The target was a gamma-glutamylcyclotransferase family protein from Burkholderiales.

Target sequence: MRARSSGIAAWPKASTSRRNDAARCAAHRDHDMRDLLFVYGTLKQGFFNHHVNRGERVPGEFITRQRFPLVLISPRYLPWLVNAPGEGEHVVGELYRVDDDMLRAMDELERVGEAGWYERVGISVRALDDDEPEPLACHVYLGSRWRAEAEGIRLGPLPEYTRSHAELFLRSGPLTLG

Starting minibinder: MTDKELEIIVEFLQERLDYRFNGLLPKSFSDEDVVEKFKEYAKENGLSDVTDEVIAFLLSLNETMRVS

The two are predicted to dock like this:
Amino acid sequence: MRARSSGIAAWPKASTSRRNDAARCAAHRDHDMRDLLFVYGTLKQGFFNHHVNRGERVPGEFITRQRFPLVLISPRYLPWLVNAPGEGEHVVGELYRVDDDMLRAMDELERVGEAGWYERVGISVRALDDDEPEPLACHVYLGSRWRAEAEGIRLGPLPEYTRSHAELFLRSGPLTLG
Amino acid sequence: MTDKELEIIVEFLQERLDYRFNGLLPKSFSDEDVVEKFKEYAKENGLSDVTDEVIAFLLSLNETMRVS
Repeated sequence: MRARSSGIAAWPKASTSRRNDAARCAAHRDHDMRDLLFVYGTLKQGFFNHHVNRGERVPGEFITRQRFPLVLISPRYLPWLVNAPGEGEHVVGELYRVDDDMLRAMDELERVGEAGWYERVGISVRALDDDEPEPLACHVYLGSRWRAEAEGIRLGPLPEYTRSHAELFLRSGPLTLG
Repeated sequence: MTDKELEIIVEFLQERLDYRFNGLLPKSFSDEDVVEKFKEYAKENGLSDVTDEVIAFLLSLNETMRVS
């Protein structure tokens, strides 16, 4: 049994490593200027989608300077950070240095520019464990309120998406959709 | 649905997301295509009997998952 030879023999493989090649990594390092991305959900280290996060993690945890509603939406209790600044909580998450290629791929997956889906905006965050931290500007993906409501809000607003919340995703299949 | 079934679905979808993130798959497959690929993957990973419940769960996750 080839337990770890990707386990996905049915998918094409020939082109995958080319898109992740060293040339993109080298271009990222060559600029010494990095866009920062704040992640609050499944892209966080140790969470379901972290494997596609090719950013370089800034050590520590970060918190939004503005409040935003972080909610878990139907059917899978997926995290949705609502574009309603001033409502909800200050949200705890992680900060990553990312390149343009990663932001472009994220924009496509998050359907940026489609009505009712995500927008990528600039926000300010600060280090959680620092007494007088300097604010940092970063990108974040915010979702529309009306889409979150149309999908159905099951939990929140929350100050943080935790591993306990992530377990709801795994266990909230069709058997729990009322 | 068993923990093993859930684990196999999750692993399959994580690999699929990785392929999509790298531009190596069409932006959409038909549900039939996804199910056929999943059945091949499941068989190789020790799940020879794929129930309608498992397929329904797989499809409910596919294309509705978001990153952030």

Every structure and binding effect described here was predicted by computation, not measured.

The first candidate changed binder leucine 17 to asparagine and aspartate 18 to tyrosine in helix 1, and phenylalanine 57 to asparagine in helix 3. On the target, the leucine had touched Asn49, Val52 and Leu109, the aspartate had formed a salt bridge with Arg54, and the phenylalanine had covered Arg76, Gly173 and Pro174. The predicted effect was strongly positive, and this became the running best. Binder Asn17 and Asn57 hydrogen-bonded to target Asn49 and Arg76 respectively, while the tyrosine only grazed the surface. Giving polar residues polar partners probably helped, though no single edit could be credited.

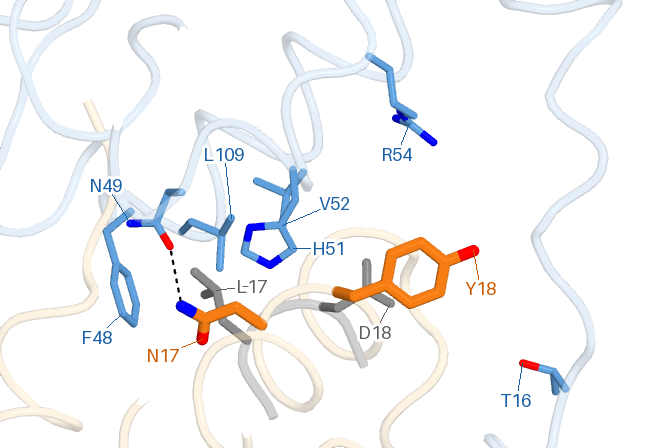
Leucine 17 to asparagine and aspartate 18 to tyrosine, with old side chains gray, new ones orange, and target residues, including Asn49 and Arg54, blue. Only one of the repeated predictions is pictured each time, with dashes for its possible hydrogen bonds; some don't hold up in repeat predictions, and the text doesn't count them.

Next came asparagine 17 to glutamine and, in the binder's C-terminal tail, valine 67 to leucine. Both old residues had contacted target Asn49, the valine also reaching Leu43. With a positive predicted effect, both edits were kept. The glutamine preserved the hydrogen bond, while the leucine added target Met106, Leu109 and Glu110, its backbone bonding to Glu110 and Tyr118. The longer side chain plausibly filled this largely hydrophobic pocket better.

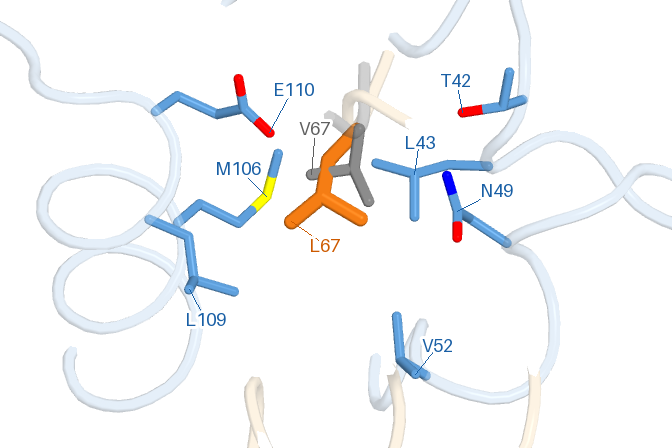
Valine 67 to leucine among target Leu43, Met106, Leu109 and Glu110.

In helix 3, serine 60 to aspartate was paired with leucine 61 to methionine. The serine had hydrogen-bonded to target Arg76, and the leucine had rested against Arg76, Phe169 and Leu170. The predicted effect was positive, making this the running best. The aspartate formed a salt bridge with Arg76, and the methionine retained Arg76 and Phe169. Charge pairing seemed the likelier contributor, although the edits were not separated.

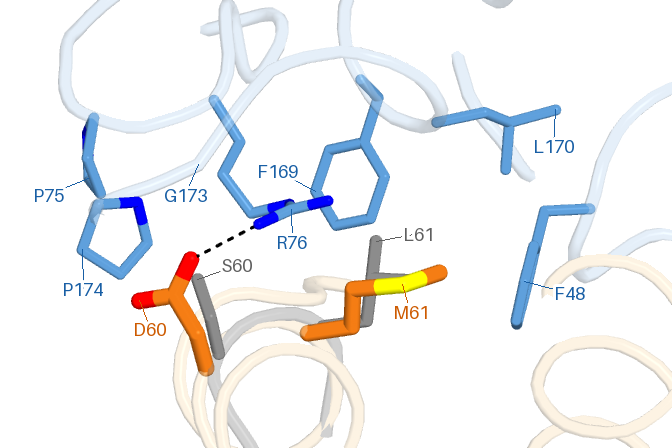
Serine 60 to aspartate and leucine 61 to methionine beside target Arg76 and Phe169.

Arginine 20 to isoleucine, in helix 1, came with proline 26 to valine in the following loop. The arginine had lain against target Leu109, and the proline had brushed Pro12. This pair had a strongly negative predicted effect. The isoleucine scarcely reached Leu109, the valine found no stable partner, and the binder shifted, losing contacts with target Trp11 and Asn49. The arginine's reach or the proline's rigidity may have been needed.

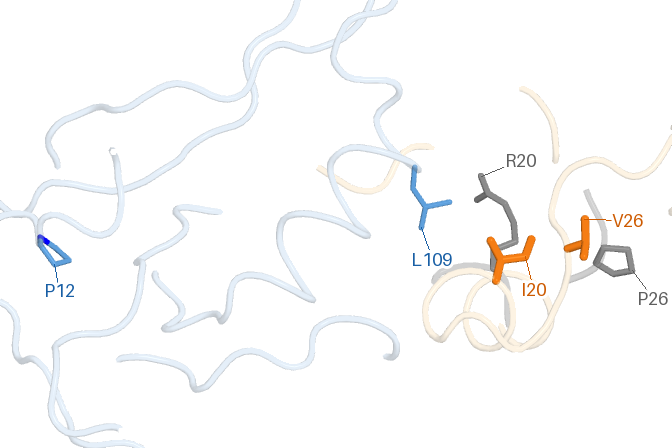
Arginine 20 to isoleucine and proline 26 to valine, with target Leu109 and Pro12.

Another candidate combined asparagine 22 to aspartate, in helix 1, with lysine 37 to valine, in helix 2. The asparagine had hydrogen-bonded to target Arg54, while the lysine had lain along Ala10 and Trp11. The prediction came out strongly negative. Although the aspartate made a salt bridge with Arg54, the valine touched target Ile8 instead of the lysine's partners. Losing a long side chain beside the tryptophan may have outweighed the new charge pair.

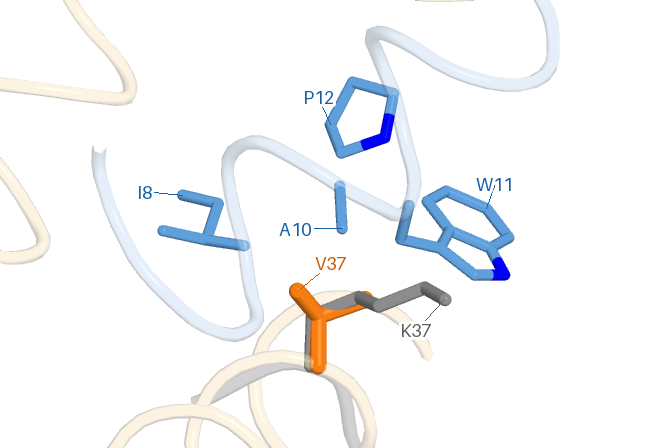
Lysine 37 to valine near target Ile8, Ala10 and Trp11.

Glutamate 15 to phenylalanine, tyrosine 41 to phenylalanine and asparagine 57 to phenylalanine altered each binder helix. The glutamate had bonded to the backbone of target Arg4 and touched Gly7, the tyrosine had met Ala10, and the asparagine now only skimmed Arg76 and Ser172. The predicted effect was negative by a wide margin. The binder could not be placed reliably, so contacts offered no explanation.

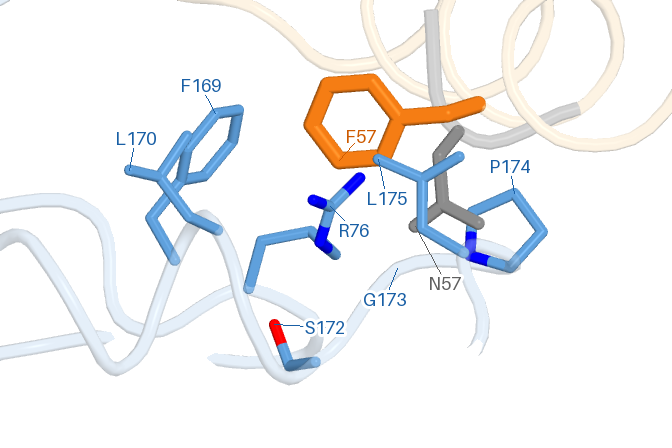
Asparagine 57 to phenylalanine near target Arg76, Ser172 and Pro174.

Phenylalanine 21 to arginine, in helix 1, was tried with serine 68 to asparagine at the binder's tip. The ring had sat among target Val52, Arg54, Met102, Ala105, Met106 and Leu109, and the serine had hydrogen-bonded with Tyr40, Gly41 and Thr42. A large negative effect was predicted. No dependable arrangement emerged, but putting a charge into a mostly hydrophobic pocket was a plausible cause.

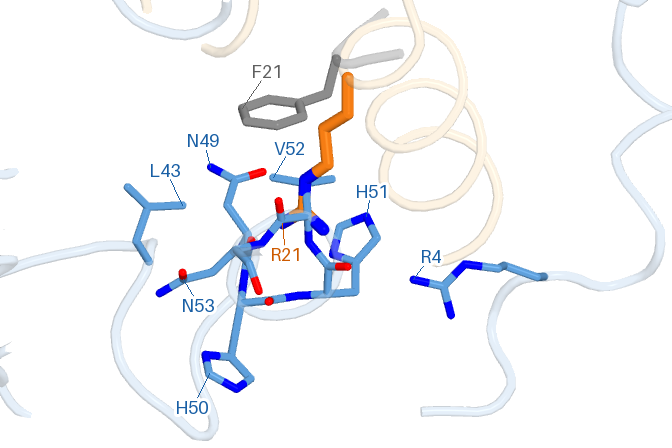
Phenylalanine 21 to arginine, overlaid on the earlier design's pose, near target Leu43 and Val52.

Within helix 1, the next edits were glutamate 15 to arginine, arginine 16 to glutamine and arginine 20 to asparagine. The glutamate had engaged target Arg4, and the arginines had leaned on Trp11 and Leu109 respectively. Their combined predicted effect was strongly negative. The replacements at 15 and 16 made no lasting contact, the asparagine hardly reached Leu109, and the binder moved. The arginines' long aliphatic stems had probably supplied useful packing.

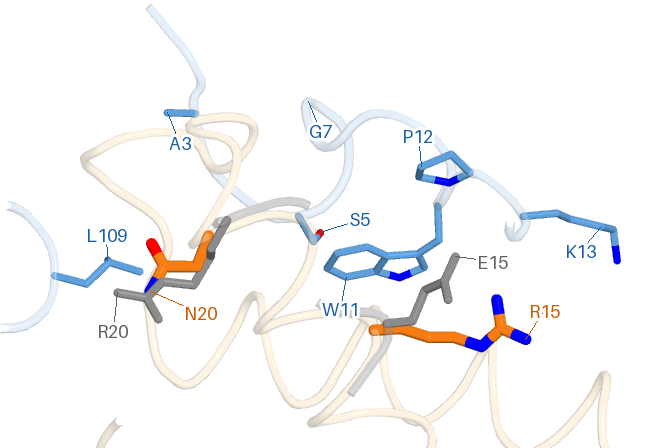
Glutamate 15 to arginine and arginine 20 to asparagine, with target Gly7, Trp11 and Leu109.

Arginine 16 to lysine and aspartate 60 to valine replaced the binder residues that met target Trp11 and formed the salt bridge with Arg76. Here too the predicted effect was strongly negative. The lysine still reached Trp11, but the valine touched Arg76 without pairing with its charge and gave up target Pro174. That made the lost salt bridge the leading suspect.

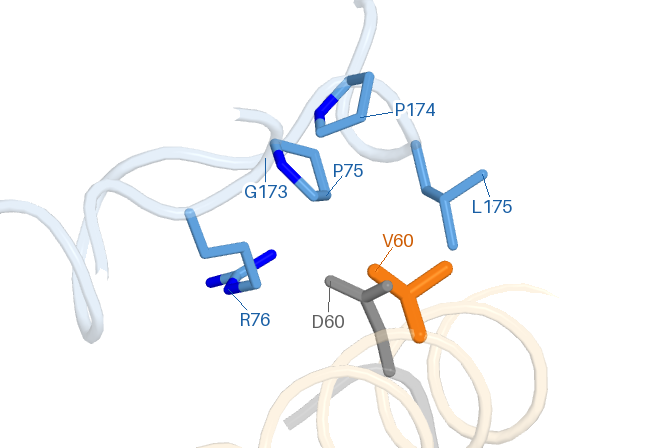
Aspartate 60 to valine beside target Arg76 and Pro174.

Helix 3 then received alanine 56 to proline and methionine 61 to glutamate. The alanine had no regular partner, whereas the methionine had nestled against target Arg76 and Phe169. The prediction was heavily negative, with no trustworthy placement of the binder. Proline could have disrupted the helix, and a carboxylate may have suited the aromatic neighbour poorly.

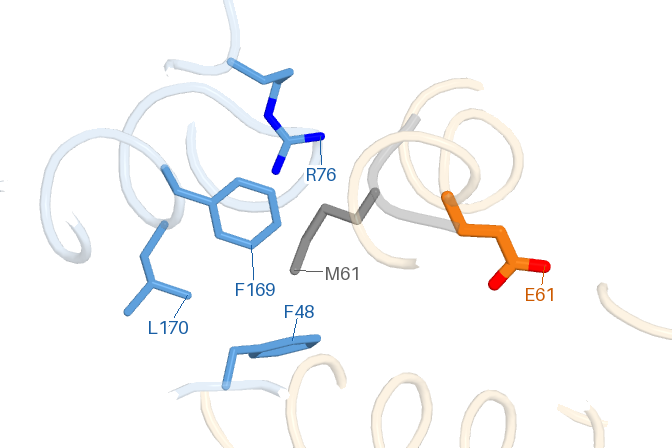
Methionine 61 to glutamate near target Arg76 and Phe169.

The following candidate carried leucine 6 to isoleucine and glutamine 17 to leucine in helix 1, plus threonine 64 to leucine in helix 3. Their respective target partners had been Leu170 and Arg171, Asn49 and Val52, and Arg76 and Phe169. The computed effect was strongly negative. The isoleucine kept its contacts, but binder Leu17 could not hydrogen-bond to target Asn49, and binder Leu64 moved onto target Leu78. A cost from losing that bond would agree with the first candidate.

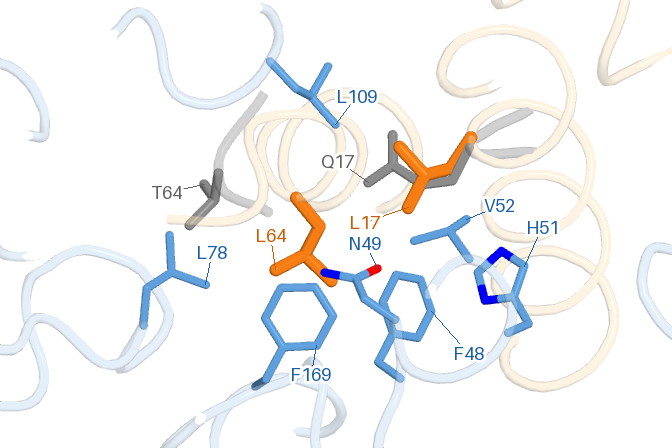
Threonine 64 to leucine and glutamine 17 to leucine near target Leu78 and Asn49, with the old binder overlaid on the new pose.

Glutamate 40 to glutamine, in helix 2, accompanied arginine 66 to leucine in the tail. The glutamate had no consistent contact; the arginine had touched target Leu78, Glu110 and Trp117, its backbone bonding to Thr42 and Asn49. Together they gave a large negative predicted effect. The glutamine stayed unengaged, while the leucine gained target Tyr118 but lost Leu78, Glu110 and Thr42, suggesting that the tail edit mattered more.

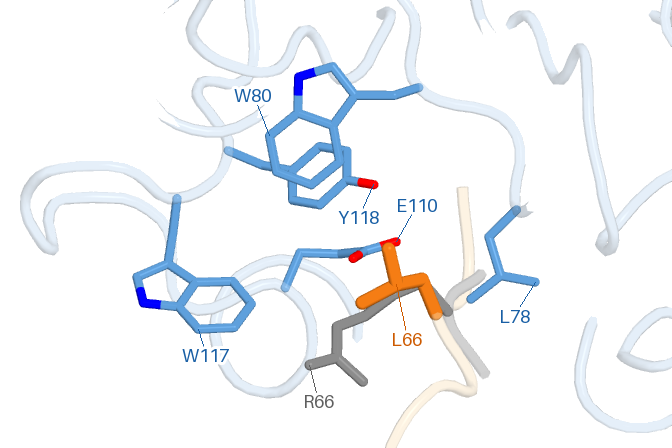
Arginine 66 to leucine among target Leu78, Glu110 and Trp117.

Arginine 66 to lysine revisited that position, alongside glutamate 44 to histidine in helix 2, where the glutamate had just grazed target Ala9. The predicted effect was again strongly negative. The histidine remained marginal, and the lysine kept the backbone bonds but none of the arginine's packing. Positive charge alone apparently could not replace the broad, flat guanidinium group.

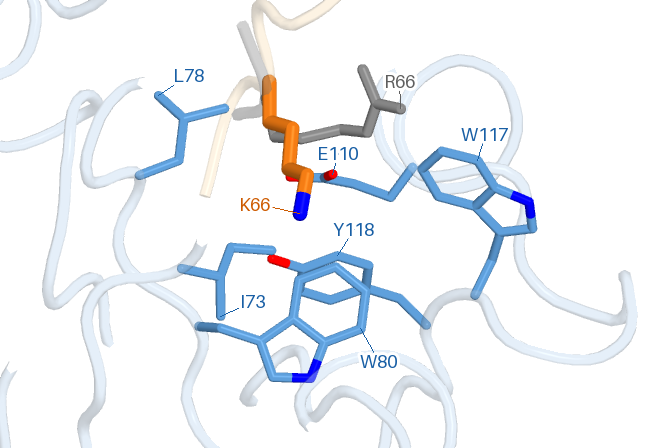
Arginine 66 to lysine among target Leu78, Glu110 and Trp117.

Glutamate 15 to tyrosine was combined with phenylalanine 29 to leucine, in the loop after helix 1. The glutamate had bonded to target Arg4, and the phenylalanine had covered Trp11 and Pro12. A strongly negative prediction followed. Neither replacement held a contact, and the binder slid, breaking its Gln17 bond to target Asn49. Both old residues may have helped secure the target's N-terminal segment.

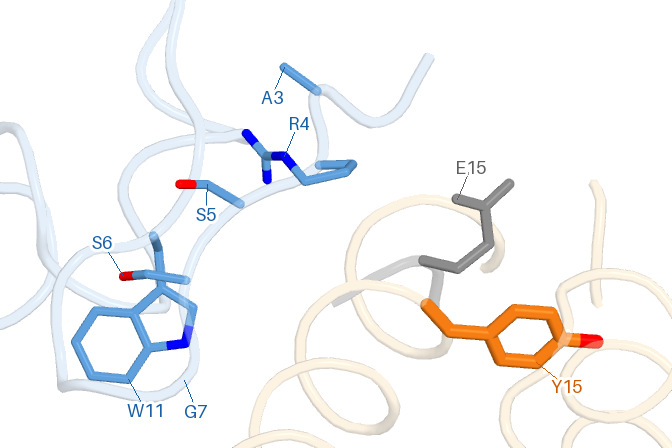
Glutamate 15 to tyrosine near target Arg4, Gly7 and Trp11.

Glutamate 15 to methionine and arginine 20 to threonine replaced binder partners of target Arg4 and Leu109. The predicted effect proved strongly negative. Neither new residue engaged the target steadily, and binder Phe12, Arg16 and Tyr19 all lost target Trp11. These neighbouring contacts along helix 1 seemed to depend on one another.

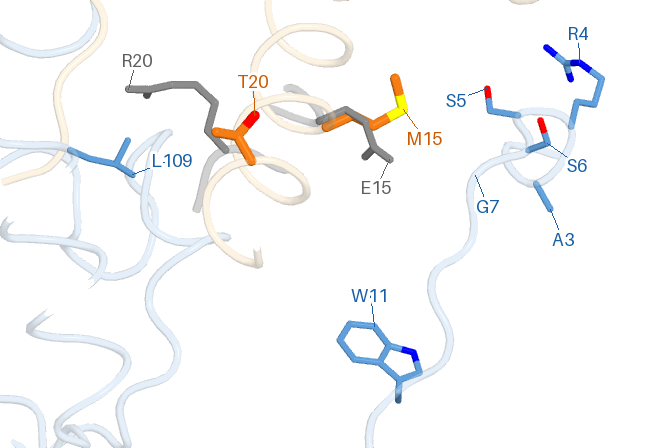
Glutamate 15 to methionine and arginine 20 to threonine, with target Arg4, Trp11 and Leu109.

Glutamine 17 to leucine, lysine 37 to glycine and leucine 67 to valine came together. The glutamine had bonded to target Asn49, the lysine had flanked Ala10 and Trp11, and the leucine had occupied the pocket around Leu43 and Met106. The modelled effect was large and negative. In a shifted pose, the new leucine touched Asn49, Val52 and Leu109 without a hydrogen bond, the glycine held nothing, and the valine met only target Tyr118. Any of these losses could have contributed.

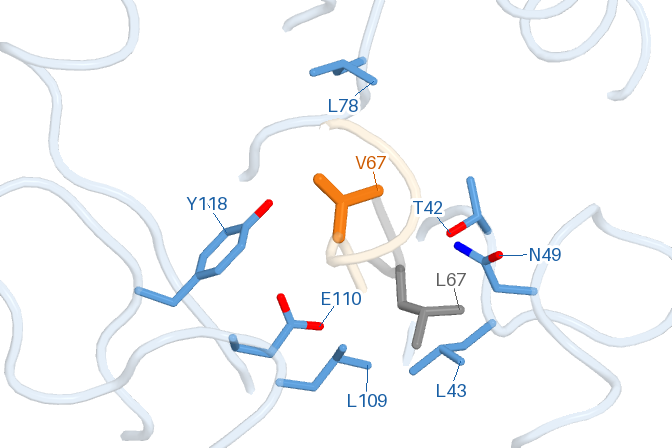
Leucine 67 to valine near target Leu43, Glu110 and Tyr118.

Aspartate 3 to glutamate and glutamate 15 to histidine both lay in helix 1. The aspartate had formed a salt bridge with target Arg171, and the glutamate had contacted Arg4 and Gly7. The predicted effect was negative, though less severe than the other setbacks. The salt bridge survived, while the histidine turned to target Trp11. Every replacement at binder position 15 had accompanied a decline, suggesting that the bond to Arg4 mattered, although none was tested alone.

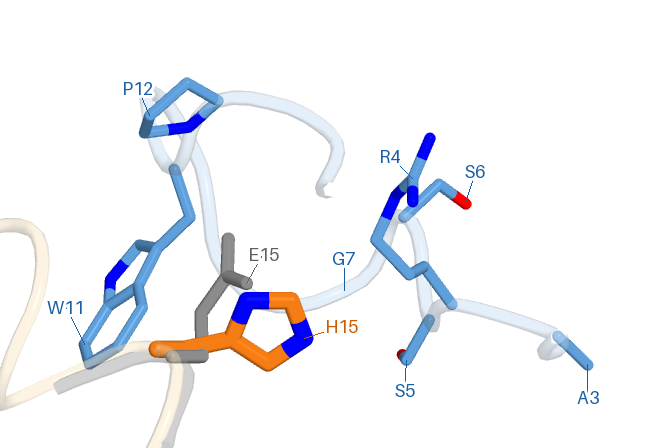
Glutamate 15 to histidine near target Arg4, Gly7 and Trp11.

Leucine 13 to phenylalanine in helix 1 joined phenylalanine 29 to histidine and, in the tail, methionine 65 to tyrosine. The leucine had touched target Phe48, the phenylalanine Trp11 and Pro12, and the methionine Thr42, Phe48, Asn49 and Phe169. The predicted effect was strongly negative. The binder shifted, the histidine lost contact, and the new rings at 13 and 65 merely brushed Phe48 and Asn49 respectively. Bulky aromatics perhaps fitted poorly where more flexible chains had sat.

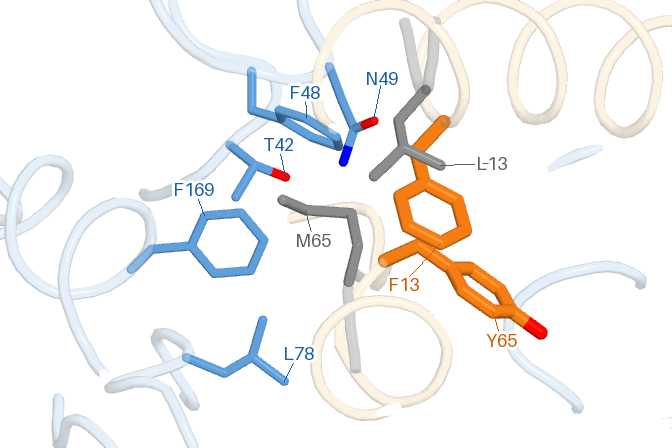
Methionine 65 to tyrosine and leucine 13 to phenylalanine around target Phe48, Asn49 and Phe169.

The best design overall was the third candidate, with a confidently modelled interface and a strongly positive predicted effect relative to the start. It carried Gln17, Tyr18, Asn57, Asp60, Met61 and Leu67.

Final sequence: MTDKELEIIVEFLQERQYYRFNGLLPKSFSDEDVVEKFKEYAKENGLSDVTDEVIANLLDMNETMRLS

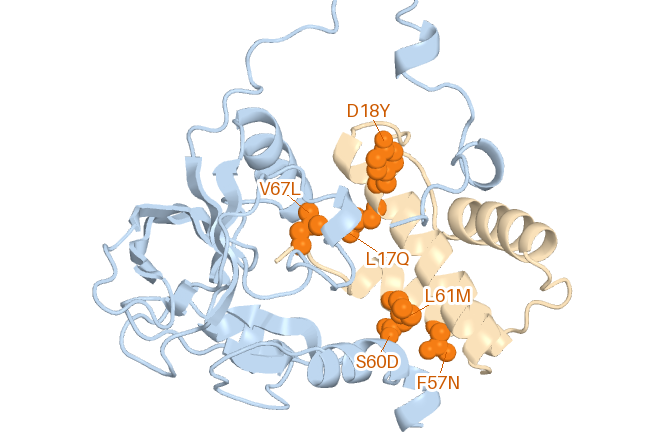
The final complex, with the target pale blue, the binder pale orange, and side chains that differ from the start as orange spheres.

The predictions favored a binder that paired the target's polar groups while filling the hydrophobic hollows beside them. That meant an amide at binder position 17 for target Asn49, aspartate at 60 for target Arg76, and glutamate at 15 for the backbone of target Arg4. Binder Phe21 and Leu67 supplied hydrophobic bulk around target Met106 and Leu109, while binder Leu13, Met61 and Met65 fitted around target Phe48 and Phe169. The tail contributed backbone hydrogen bonds, with arginine preferred at 66 against target Trp117. Target Trp11 was best served by long or aromatic binder side chains, including Arg16, Phe29 and Lys37, and target Leu109 by binder Arg20.

Because edits always came in groups, these preferences remained inferences. On the binder, the predictions argued against hydrophobic residues at 17 or 60, charges at 21 or 61, shorter side chains at 20, 37, 66 or 67, aromatic rings at 13 or 65, and proline within helix 3.